Engineer: The target is a putative minor capsid protein from Macrococcus canis: MTQLPLSFLIHEMEYHEFYGSDSWDTDLYRDPVTVKNIRFDETTVYSKDLTERKIVANGVVFVDGFHSTPILDYKEESKVYINGKKYIIVKVIPCYQPQSNTIHHYELEVV

The starting binder is a nanobody: EVQLVESGGGVVQPGGSLRLSCVASRITYRLYFMAWYRQTPGNQRDWLATIFIGDITDYADSVKGRFTVSRDNAKNTVYLQMNSLRPEDTALYYCRDNRYDYWGQGTLVTVSS

In silico complex, binder last:
Amino acid sequence: MTQLPLSFLIHEMEYHEFYGSDSWDTDLYRDPVTVKNIRFDETTVYSKDLTERKIVANGVVFVDGFHSTPILDYKEESKVYINGKKYIIVKVIPCYQPQSNTIHHYELEVV
Amino acid sequence: EVQLVESGGGVVQPGGSLRLSCVASRITYRLYFMAWYRQTPGNQRDWLATIFIGDITDYADSVKGRFTVSRDNAKNTVYLQMNSLRPEDTALYYCRDNRYDYWGQGTLVTVSS
Repeated sequence: MTQLPLSFLIHEMEYHEFYGSDSWDTDLYRDPVTVKNIRFDETTVYSKDLTERKIVANGVVFVDGFHSTPILDYKEESKVYINGKKYIIVKVIPCYQPQSNTIHHYELEVV
Repeated sequence: EVQLVESGGGVVQPGGSLRLSCVASRITYRLYFMAWYRQTPGNQRDWLATIFIGDITDYADSVKGRFTVSRDNAKNTVYLQMNSLRPEDTALYYCRDNRYDYWGQGTLVTVSS
């Protein structure tokens, strides 16, 4: 399966990994990492619950398993900056190669 | 509960063509990472084609040049155009949302005289 092309991966983000909260319930983040060659698609993501449609995200970041650098294990509750705007990762969706456990790309749902 | 419903299967002669459709049940559903598979009795499902966001596509070697995957987001539908069909293309064809491991029920394609 071919990777996402560089011509699609035109954005970058500053990723701050969440690693806990202090005694004052302040969220703690590791030093920022710039992740290059990603795609940010600002779109509304709705829940799968058919009884009540809820907005669960305001955008999706596509991180290619080959072209995006560095390669990271993304964590929920981490913050990212894209074009100077702050987002919080609410869901990490690993997308695999066919019939394999090798990552093709990640989809990061952000709010 | 999002359902994927395949259609367009049938009986066709060798060399013929069919277009399969995969409709998602909710109009707000996003078709970011959709794939087609097929299965013959007693075998694993074989990957055929994938369409990603931005209409980026990929194909298994066995179907390159004969099959084309496409998407119509306004209709919440993914298509598989199958040309130059052969008897070995006889199978149950599935669409899959690879993000959530959702599968349709399949549509049967039979290629025979």

Where do they meet?

Analyst: The site spans the target's N-terminal stretch through Phe8, strands carrying Phe62, Ile93, Cys95, His104, His105 and Glu107, and loops around Lys48 and Pro98. Numbering is sequential along each chain, not an antibody scheme. All structures and binding outcomes here are computed predictions, and none comes from an experiment.

Engineer: Does Arg26 to Asn, in the binder's CDR1, hurt binding?

Analyst: No, predicted binding is essentially unchanged. Both side chains rest against target Leu50, so that contact seems not to need a positive charge. The starting design remains the parent sequence, the best so far, on which each trial builds.

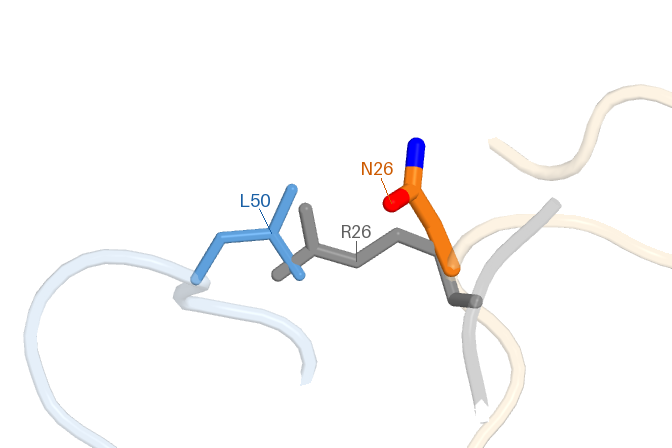
Arg26 to Asn beside target Leu50, with the old side chain gray, the new one orange and target residues blue. The close-ups each come from a single predicted structure, whose polar contacts are dashed; only those that persist from model to model count as bonds in the text.

Engineer: What is the expected outcome of Arg26 to Phe with Arg30 to His, both in CDR1?

Analyst: Probably improved binding, and both edits are kept. Phe26 lies against target Leu50 and adds target Arg53, plausibly a better neighbor for an aromatic ring than for another arginine. Where Arg30 only grazed target Thr43, His30 packs against it and hydrogen-bonds to the backbone of target Thr44. Either edit could be responsible.

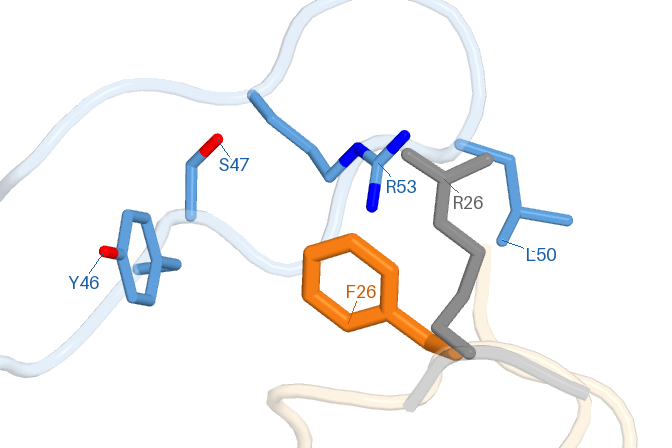
Arg26 to Phe, with target Tyr46, Ser47, Leu50 and Arg53.

Engineer: Is Thr28 to Ile, with Ile53 to Arg and Tyr100 to Trp, a gain, a loss or neutral?

Analyst: A large predicted loss, with no reliable pose to inspect. In the parent sequence, Thr28 touches target Tyr46, Ile53 in CDR2 meets target Phe8, Asp41 and Phe62, and Tyr100 in CDR3 meets target Lys48, Ile93 and Glu109. Placing a charge beside two phenylalanines may be costly, but the edits cannot be separated.

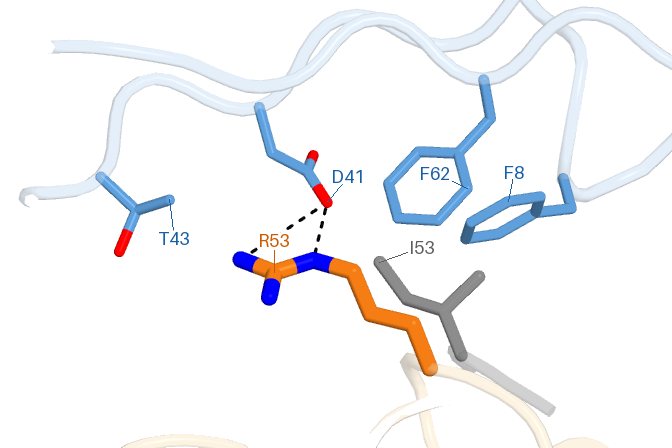
Ile53 to Arg, with target Phe8, Asp41, Thr43 and Phe62.

Engineer: Do Phe52 to Tyr, Gly54 to Ala and Asp58 to Glu, all in CDR2, enhance affinity over the parent sequence?

Analyst: Yes, predicted affinity is enhanced, and all three carry forward. Tyr52 keeps target His104 and His105 while giving up Met1 and Leu4. Ala54 sets a methyl group against target Pro5 and Phe8, a nonpolar patch that glycine hardly reached. Glu58 retains the hydrogen bond to the target's Thr2 backbone and trades target Met1 for Pro98. Filling the patch may help, though no edit is isolated.

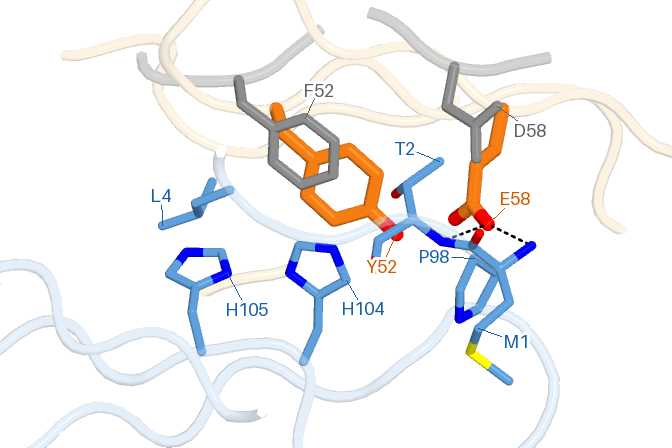
Phe52 to Tyr and Asp58 to Glu, with target Met1, Thr2, Leu4, Pro98, His104 and His105.

Engineer: Does combining Phe26 to Arg, Tyr52 to Phe and Ile53 to Phe hurt binding?

Analyst: Yes, predicted binding suffers badly, and the binder cannot be placed with confidence. Two edits restore residues that the starting design accommodated, so suspicion falls on Phe53. Its ring may be too bulky for the space isoleucine fills among target Leu4, Phe8 and Phe62, although the reversions may contribute.

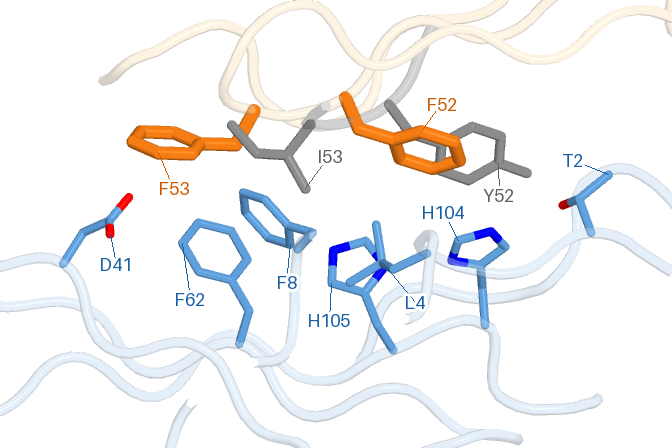
Tyr52 to Phe and Ile53 to Phe, with target Leu4, Phe8, Phe62, His104 and His105.

Engineer: What should we expect from His30 to Ser with Ile53 to Met?

Analyst: Probably much weaker binding. Ser30 loses histidine's packing and hydrogen bond with target Thr43, and binder Val2 loses its hold on target Lys48. Met53 touches the same hydrophobic residues as isoleucine, so any cost there, perhaps from its flexibility, is not evident in the contacts.

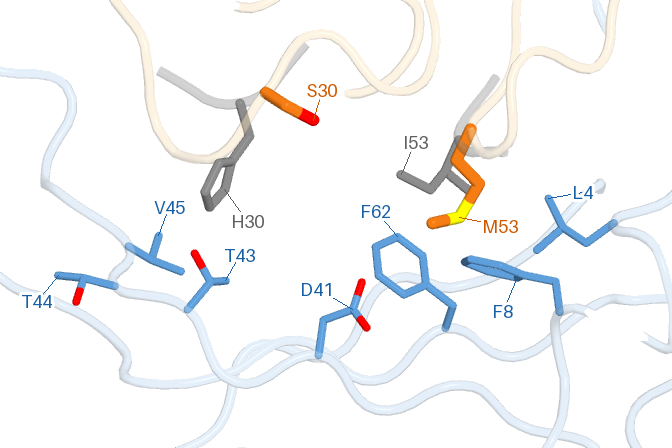
Ile53 to Met and His30 to Ser, with target Leu4, Phe8, Thr43 and Phe62.

Engineer: How would you label Glu58 to Leu with Tyr100 to Val: gain, loss or neutral?

Analyst: A large computed loss, without a dependable pose. Leucine's side chain cannot replace the Glu58 hydrogen bond to the target's Thr2 backbone, nor can valine's replace those from Tyr100 to target Lys48 and Glu109. Lost polar contacts and a shorter reach at position 100 are both possible causes.

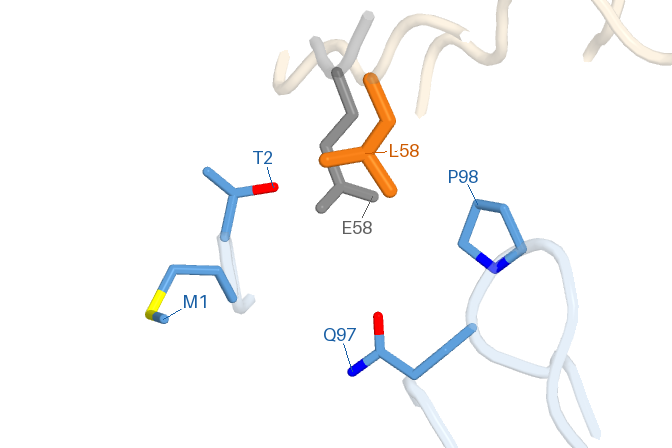
Glu58 to Leu, with target Met1, Thr2, Gln97 and Pro98.

Engineer: Does Tyr29 to Gln with Arg99 to Lys raise affinity?

Analyst: No, modelled affinity falls sharply. Tyr29 has no stable contact here, and Gln29 merely brushes target Thr44 and Tyr46. Lys99 keeps arginine's salt bridge to target Glu107 and adds one to Glu109. However, binder Val2 comes off target Lys48, and binder Thr28 off target Tyr46. The neighborhood of CDR1 may be disturbed, and an extra salt bridge does not rescue the pair.

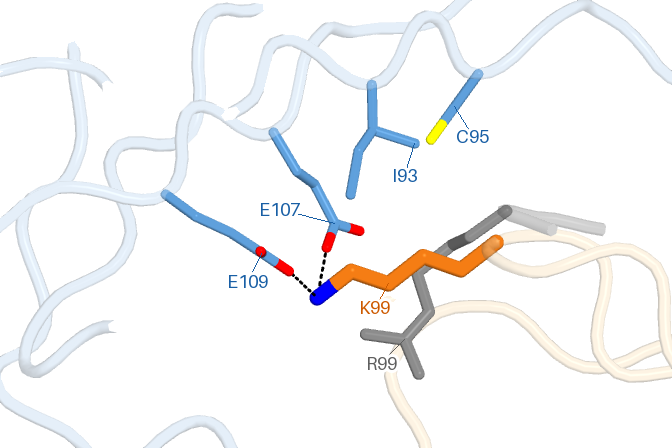
Arg99 to Lys, with target Ile93, Cys95, Glu107 and Glu109.

Engineer: Do Ile53 to Val, Arg99 to Phe and Tyr100 to Gln together hurt binding?

Analyst: Yes, severely in the prediction, which yields no trustworthy pose. Phenylalanine cannot form the Arg99 salt bridge with target Glu107, valine offers the hydrophobic patch less surface, and glutamine removes the ring lying against target Lys48 and Ile93. Any of these could matter.

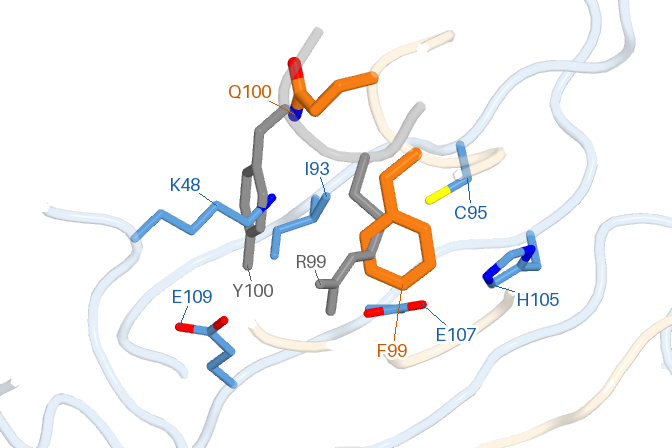
Arg99 to Phe and Tyr100 to Gln, with target Lys48, Ile93, Glu107 and Glu109.

Engineer: What is the expected outcome of Phe33 to Ala with Ile56 to Val?

Analyst: Probably improved binding, and this becomes the parent sequence. Phe33 in CDR1 lay against target Cys95 and His105. Ala33 only skims that cysteine, but binder Tyr52 now reaches it, so removing the ring may let its neighbors settle. In CDR2, Val56 touches target Thr2 and Leu4 where isoleucine touched Thr2 and Pro5. The credit belongs to the pair.

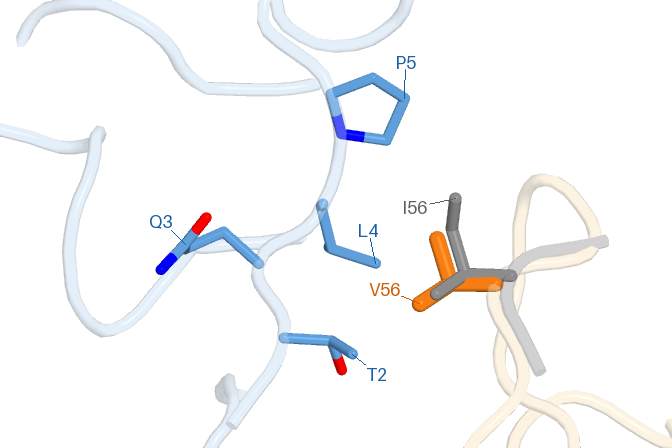
Ile56 to Val, with target Thr2, Gln3, Leu4 and Pro5.

Engineer: Is Ala54 to Val with Tyr100 to Glu a gain, a loss or neutral?

Analyst: A predicted loss. Val54 keeps alanine's partners, target Pro5 and Phe8. Glu100 forms salt bridges with target Lys48 and Lys91 but gives up target Ile93 and the hydrogen bond to Glu109. Binder His30 also leaves target Thr43. Charge pairing may be a poor substitute for the ring's packing.

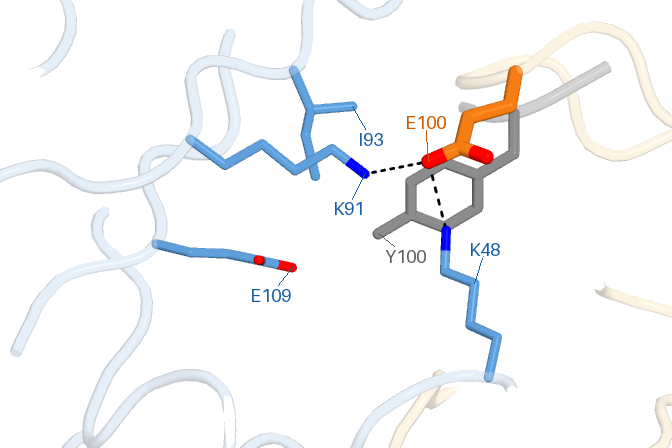
Tyr100 to Glu, with target Lys48, Lys91, Ile93 and Glu109.

Engineer: Does Asn98 to Gln, in CDR3, enhance affinity over the parent sequence?

Analyst: Yes, computed affinity is enhanced, and the edit is kept. Asparagine scarcely reached target Cys95. Glutamine fits against target Cys95 and Pro98 and hydrogen-bonds to the Tyr96 backbone, while binder Arg99 also gains that cysteine. This edit stands alone, and the likely explanation is that an extra methylene brings the amide within reach.

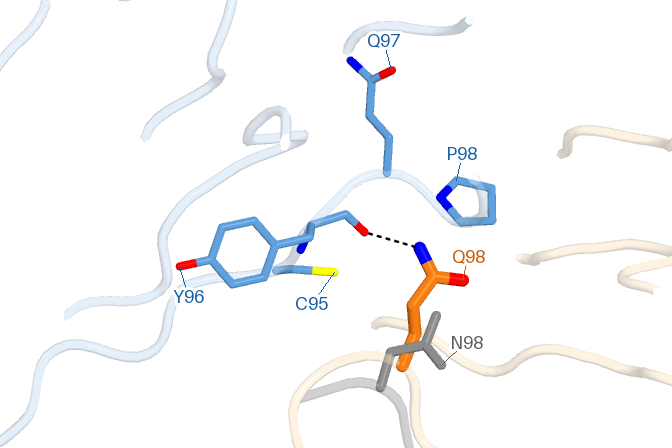
Asn98 to Gln, with target Cys95, Tyr96, Gln97 and Pro98.

Engineer: Does Tyr52 to Phe with Gln98 to Phe hurt binding?

Analyst: Yes, predicted binding is far weaker. Phe52 keeps both target histidines and adds target Cys95 and Pro98. Phe98 touches target Gln97 and Pro98 but loses Cys95 and the Tyr96 backbone bond. Binder Arg99 and Tyr100 also shed packing, which suggests that CDR3 sits less well.

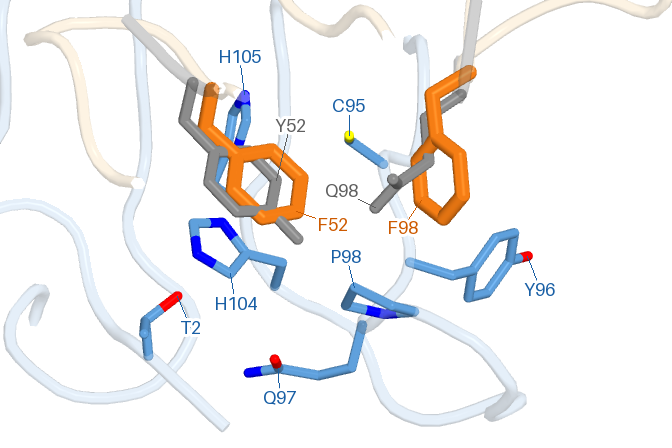
Tyr52 to Phe and Gln98 to Phe, with target Cys95, Tyr96, Gln97, Pro98, His104 and His105.

Engineer: What is expected of Thr50 to Gly with Ile53 to Leu?

Analyst: Probably greatly diminished binding, which the edited residues' own contacts hardly explain. Glycine loses only a faint touch on target Pro98, and Leu53 keeps target Leu4, Phe8 and Phe62. Elsewhere, binder Tyr52 loses target His105, and binder Gln98 loses target Cys95 and Tyr96. A looser or reshaped CDR2 could be shifting its neighbors.

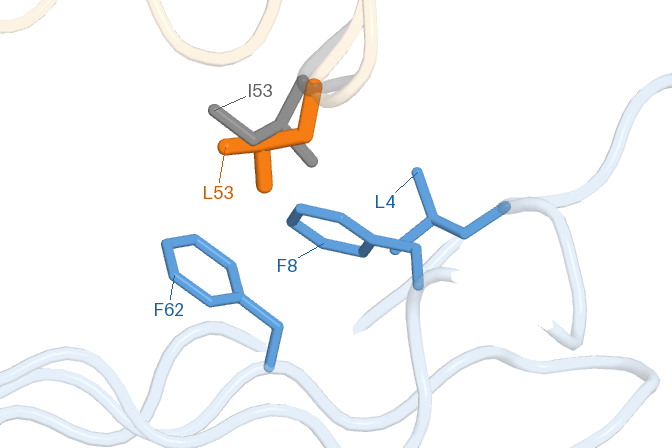
Ile53 to Leu, with target Leu4, Phe8 and Phe62.

Engineer: Gain, loss or neutral for Ala33 to Asp, Tyr100 to Asp and Tyr102 to Phe?

Analyst: A large modelled loss. Asp33 packs against target Cys95 but brings a negative charge near target Glu107, where repulsion is likely. Asp100 makes a salt bridge with target Lys48 while losing Ile93, and Phe102 leans on that lysine more than tyrosine did. Binder Gln98 also loses its backbone hydrogen bond, so there are several possible causes.

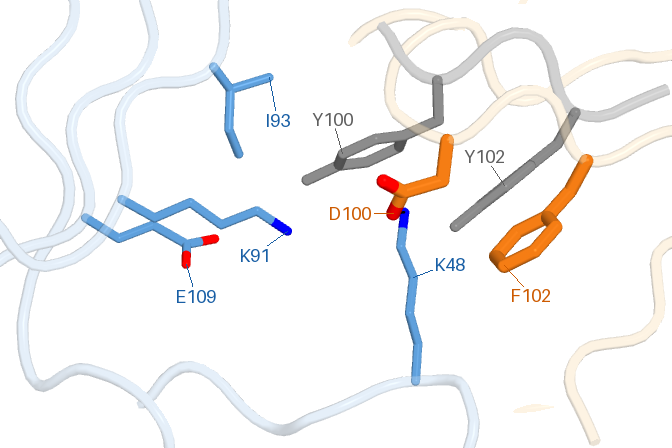
Tyr100 to Asp and Tyr102 to Phe, with target Lys48, Lys91, Ile93 and Glu109.

Engineer: Does His30 to Gln with Val56 to His improve affinity?

Analyst: No, predicted affinity is diminished. Gln30 leaves target Thr43 and only brushes Val45 and Glu109. His56 keeps target Pro5 and bonds to the Gln3 backbone, but drops valine's contacts with target Thr2 and Leu4. Binder Ala54 loses target Pro5, and binder Glu58 its bond to the target's Met1 backbone, perhaps through crowding.

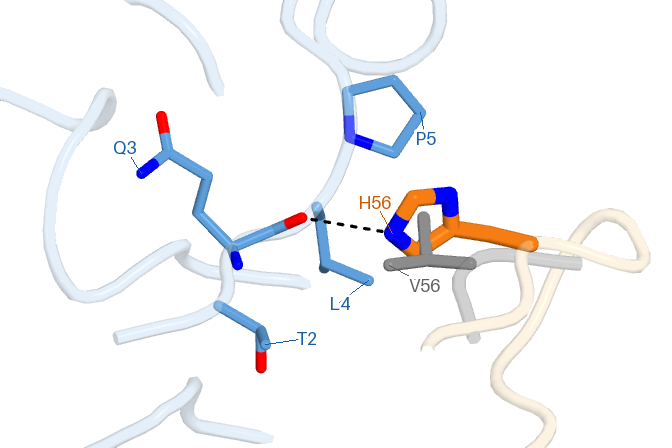
Val56 to His, with target Thr2, Gln3, Leu4 and Pro5.

Engineer: Does Tyr100 to Phe hurt binding?

Analyst: No, computed binding is about the same, and the parent sequence keeps tyrosine. Both rings rest on target Lys48 and Ile93. Tyrosine's earlier hydrogen bond to target Glu109 is already absent in this parent sequence, so the ring appears to matter more than the hydroxyl.

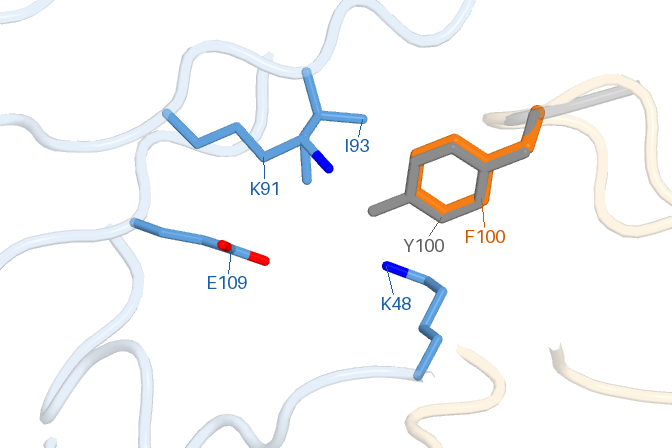
Tyr100 to Phe, with target Lys48, Lys91, Ile93 and Glu109.

Engineer: What is the expected outcome of Val56 to Trp?

Analyst: Probably diminished binding. Like histidine, tryptophan bonds to the target's Gln3 backbone, abandons target Thr2 and Leu4, and costs binder Ala54 and Glu58 the same contacts as before. Seeing this pattern from a single edit suggests that a bulky ring here disrupts the fit along the target's N-terminus.

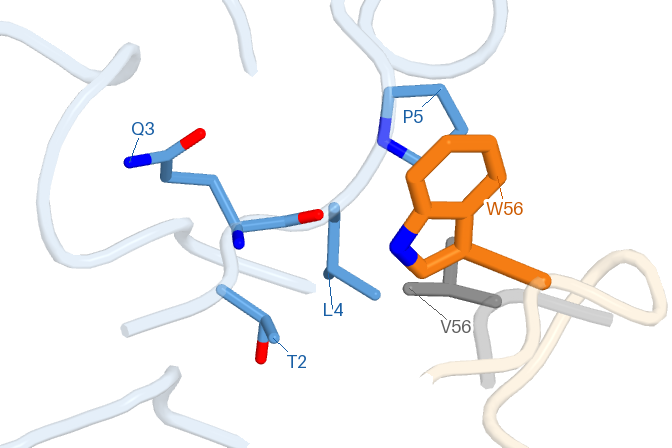
Val56 to Trp, with target Thr2, Gln3, Leu4 and Pro5.

Engineer: How would you label Tyr52 to Phe with Tyr100 to Ile?

Analyst: A predicted loss. Ile100 has no lasting contact where tyrosine covered target Lys48 and Ile93. Phe52 again picks up target Cys95 and Pro98, while binder Gln98 loses its packing on both. The missing ring at 100, competition between positions 52 and 98, or both could be the cause.

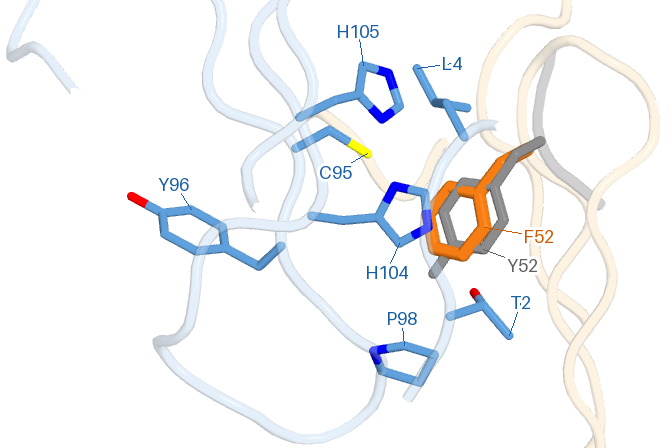
Tyr52 to Phe, with target Cys95, Tyr96, Pro98, His104 and His105.

Engineer: Which design is best overall?

Analyst: The parent sequence established by Asn98 to Gln: EVQLVESGGGVVQPGGSLRLSCVASFITYHLYAMAWYRQTPGNQRDWLATIYIADVTEYADSVKGRFTVSRDNAKNTVYLQMNSLRPEDTALYYCRDQRYDYWGQGTLVTVSS

It also carries Arg26 to Phe, Arg30 to His, Phe33 to Ala, Phe52 to Tyr, Gly54 to Ala, Ile56 to Val and Asp58 to Glu. Its predicted binding is far better than the starting design's, and its interface is modelled with confidence.

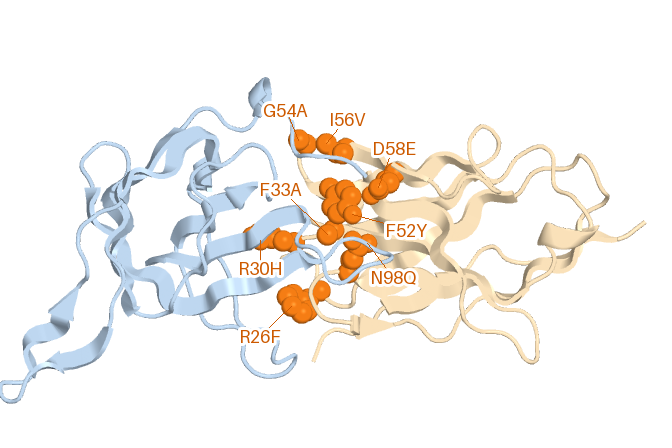
The final complex, with the target pale blue, the binder pale orange and side chains that differ from the start as orange spheres.

Engineer: What does this target want from a binder?

Analyst: In CDR2, the predictions favor compact nonpolar side chains: Ile53 against target Leu4, Phe8 and Phe62, with Ala54 and Val56 along the target's N-terminal stretch. Beside them, binder Tyr52 covers target His104 and His105, and binder Glu58 bonds to the target's N-terminal backbone.

In CDR3, they favor Gln98 reaching the target's Tyr96 backbone, Arg99 pairing with target Glu107, and Tyr or Phe at 100 over target Lys48 and Ile93. In CDR1, they favor Phe26 on target Leu50, His30 on target Thr43 and a small, uncharged residue at 33, though each arrived alongside another edit.

They disfavor bulky rings at binder position 56 and, less certainly, an acid at 33 or a nonaromatic residue at 100. Every trial replacing binder Ile53 or Arg99 fares far worse, always with other edits present, so both are best retained. A new salt bridge or hydrogen bond is not enough in these predictions when the surrounding packing is lost.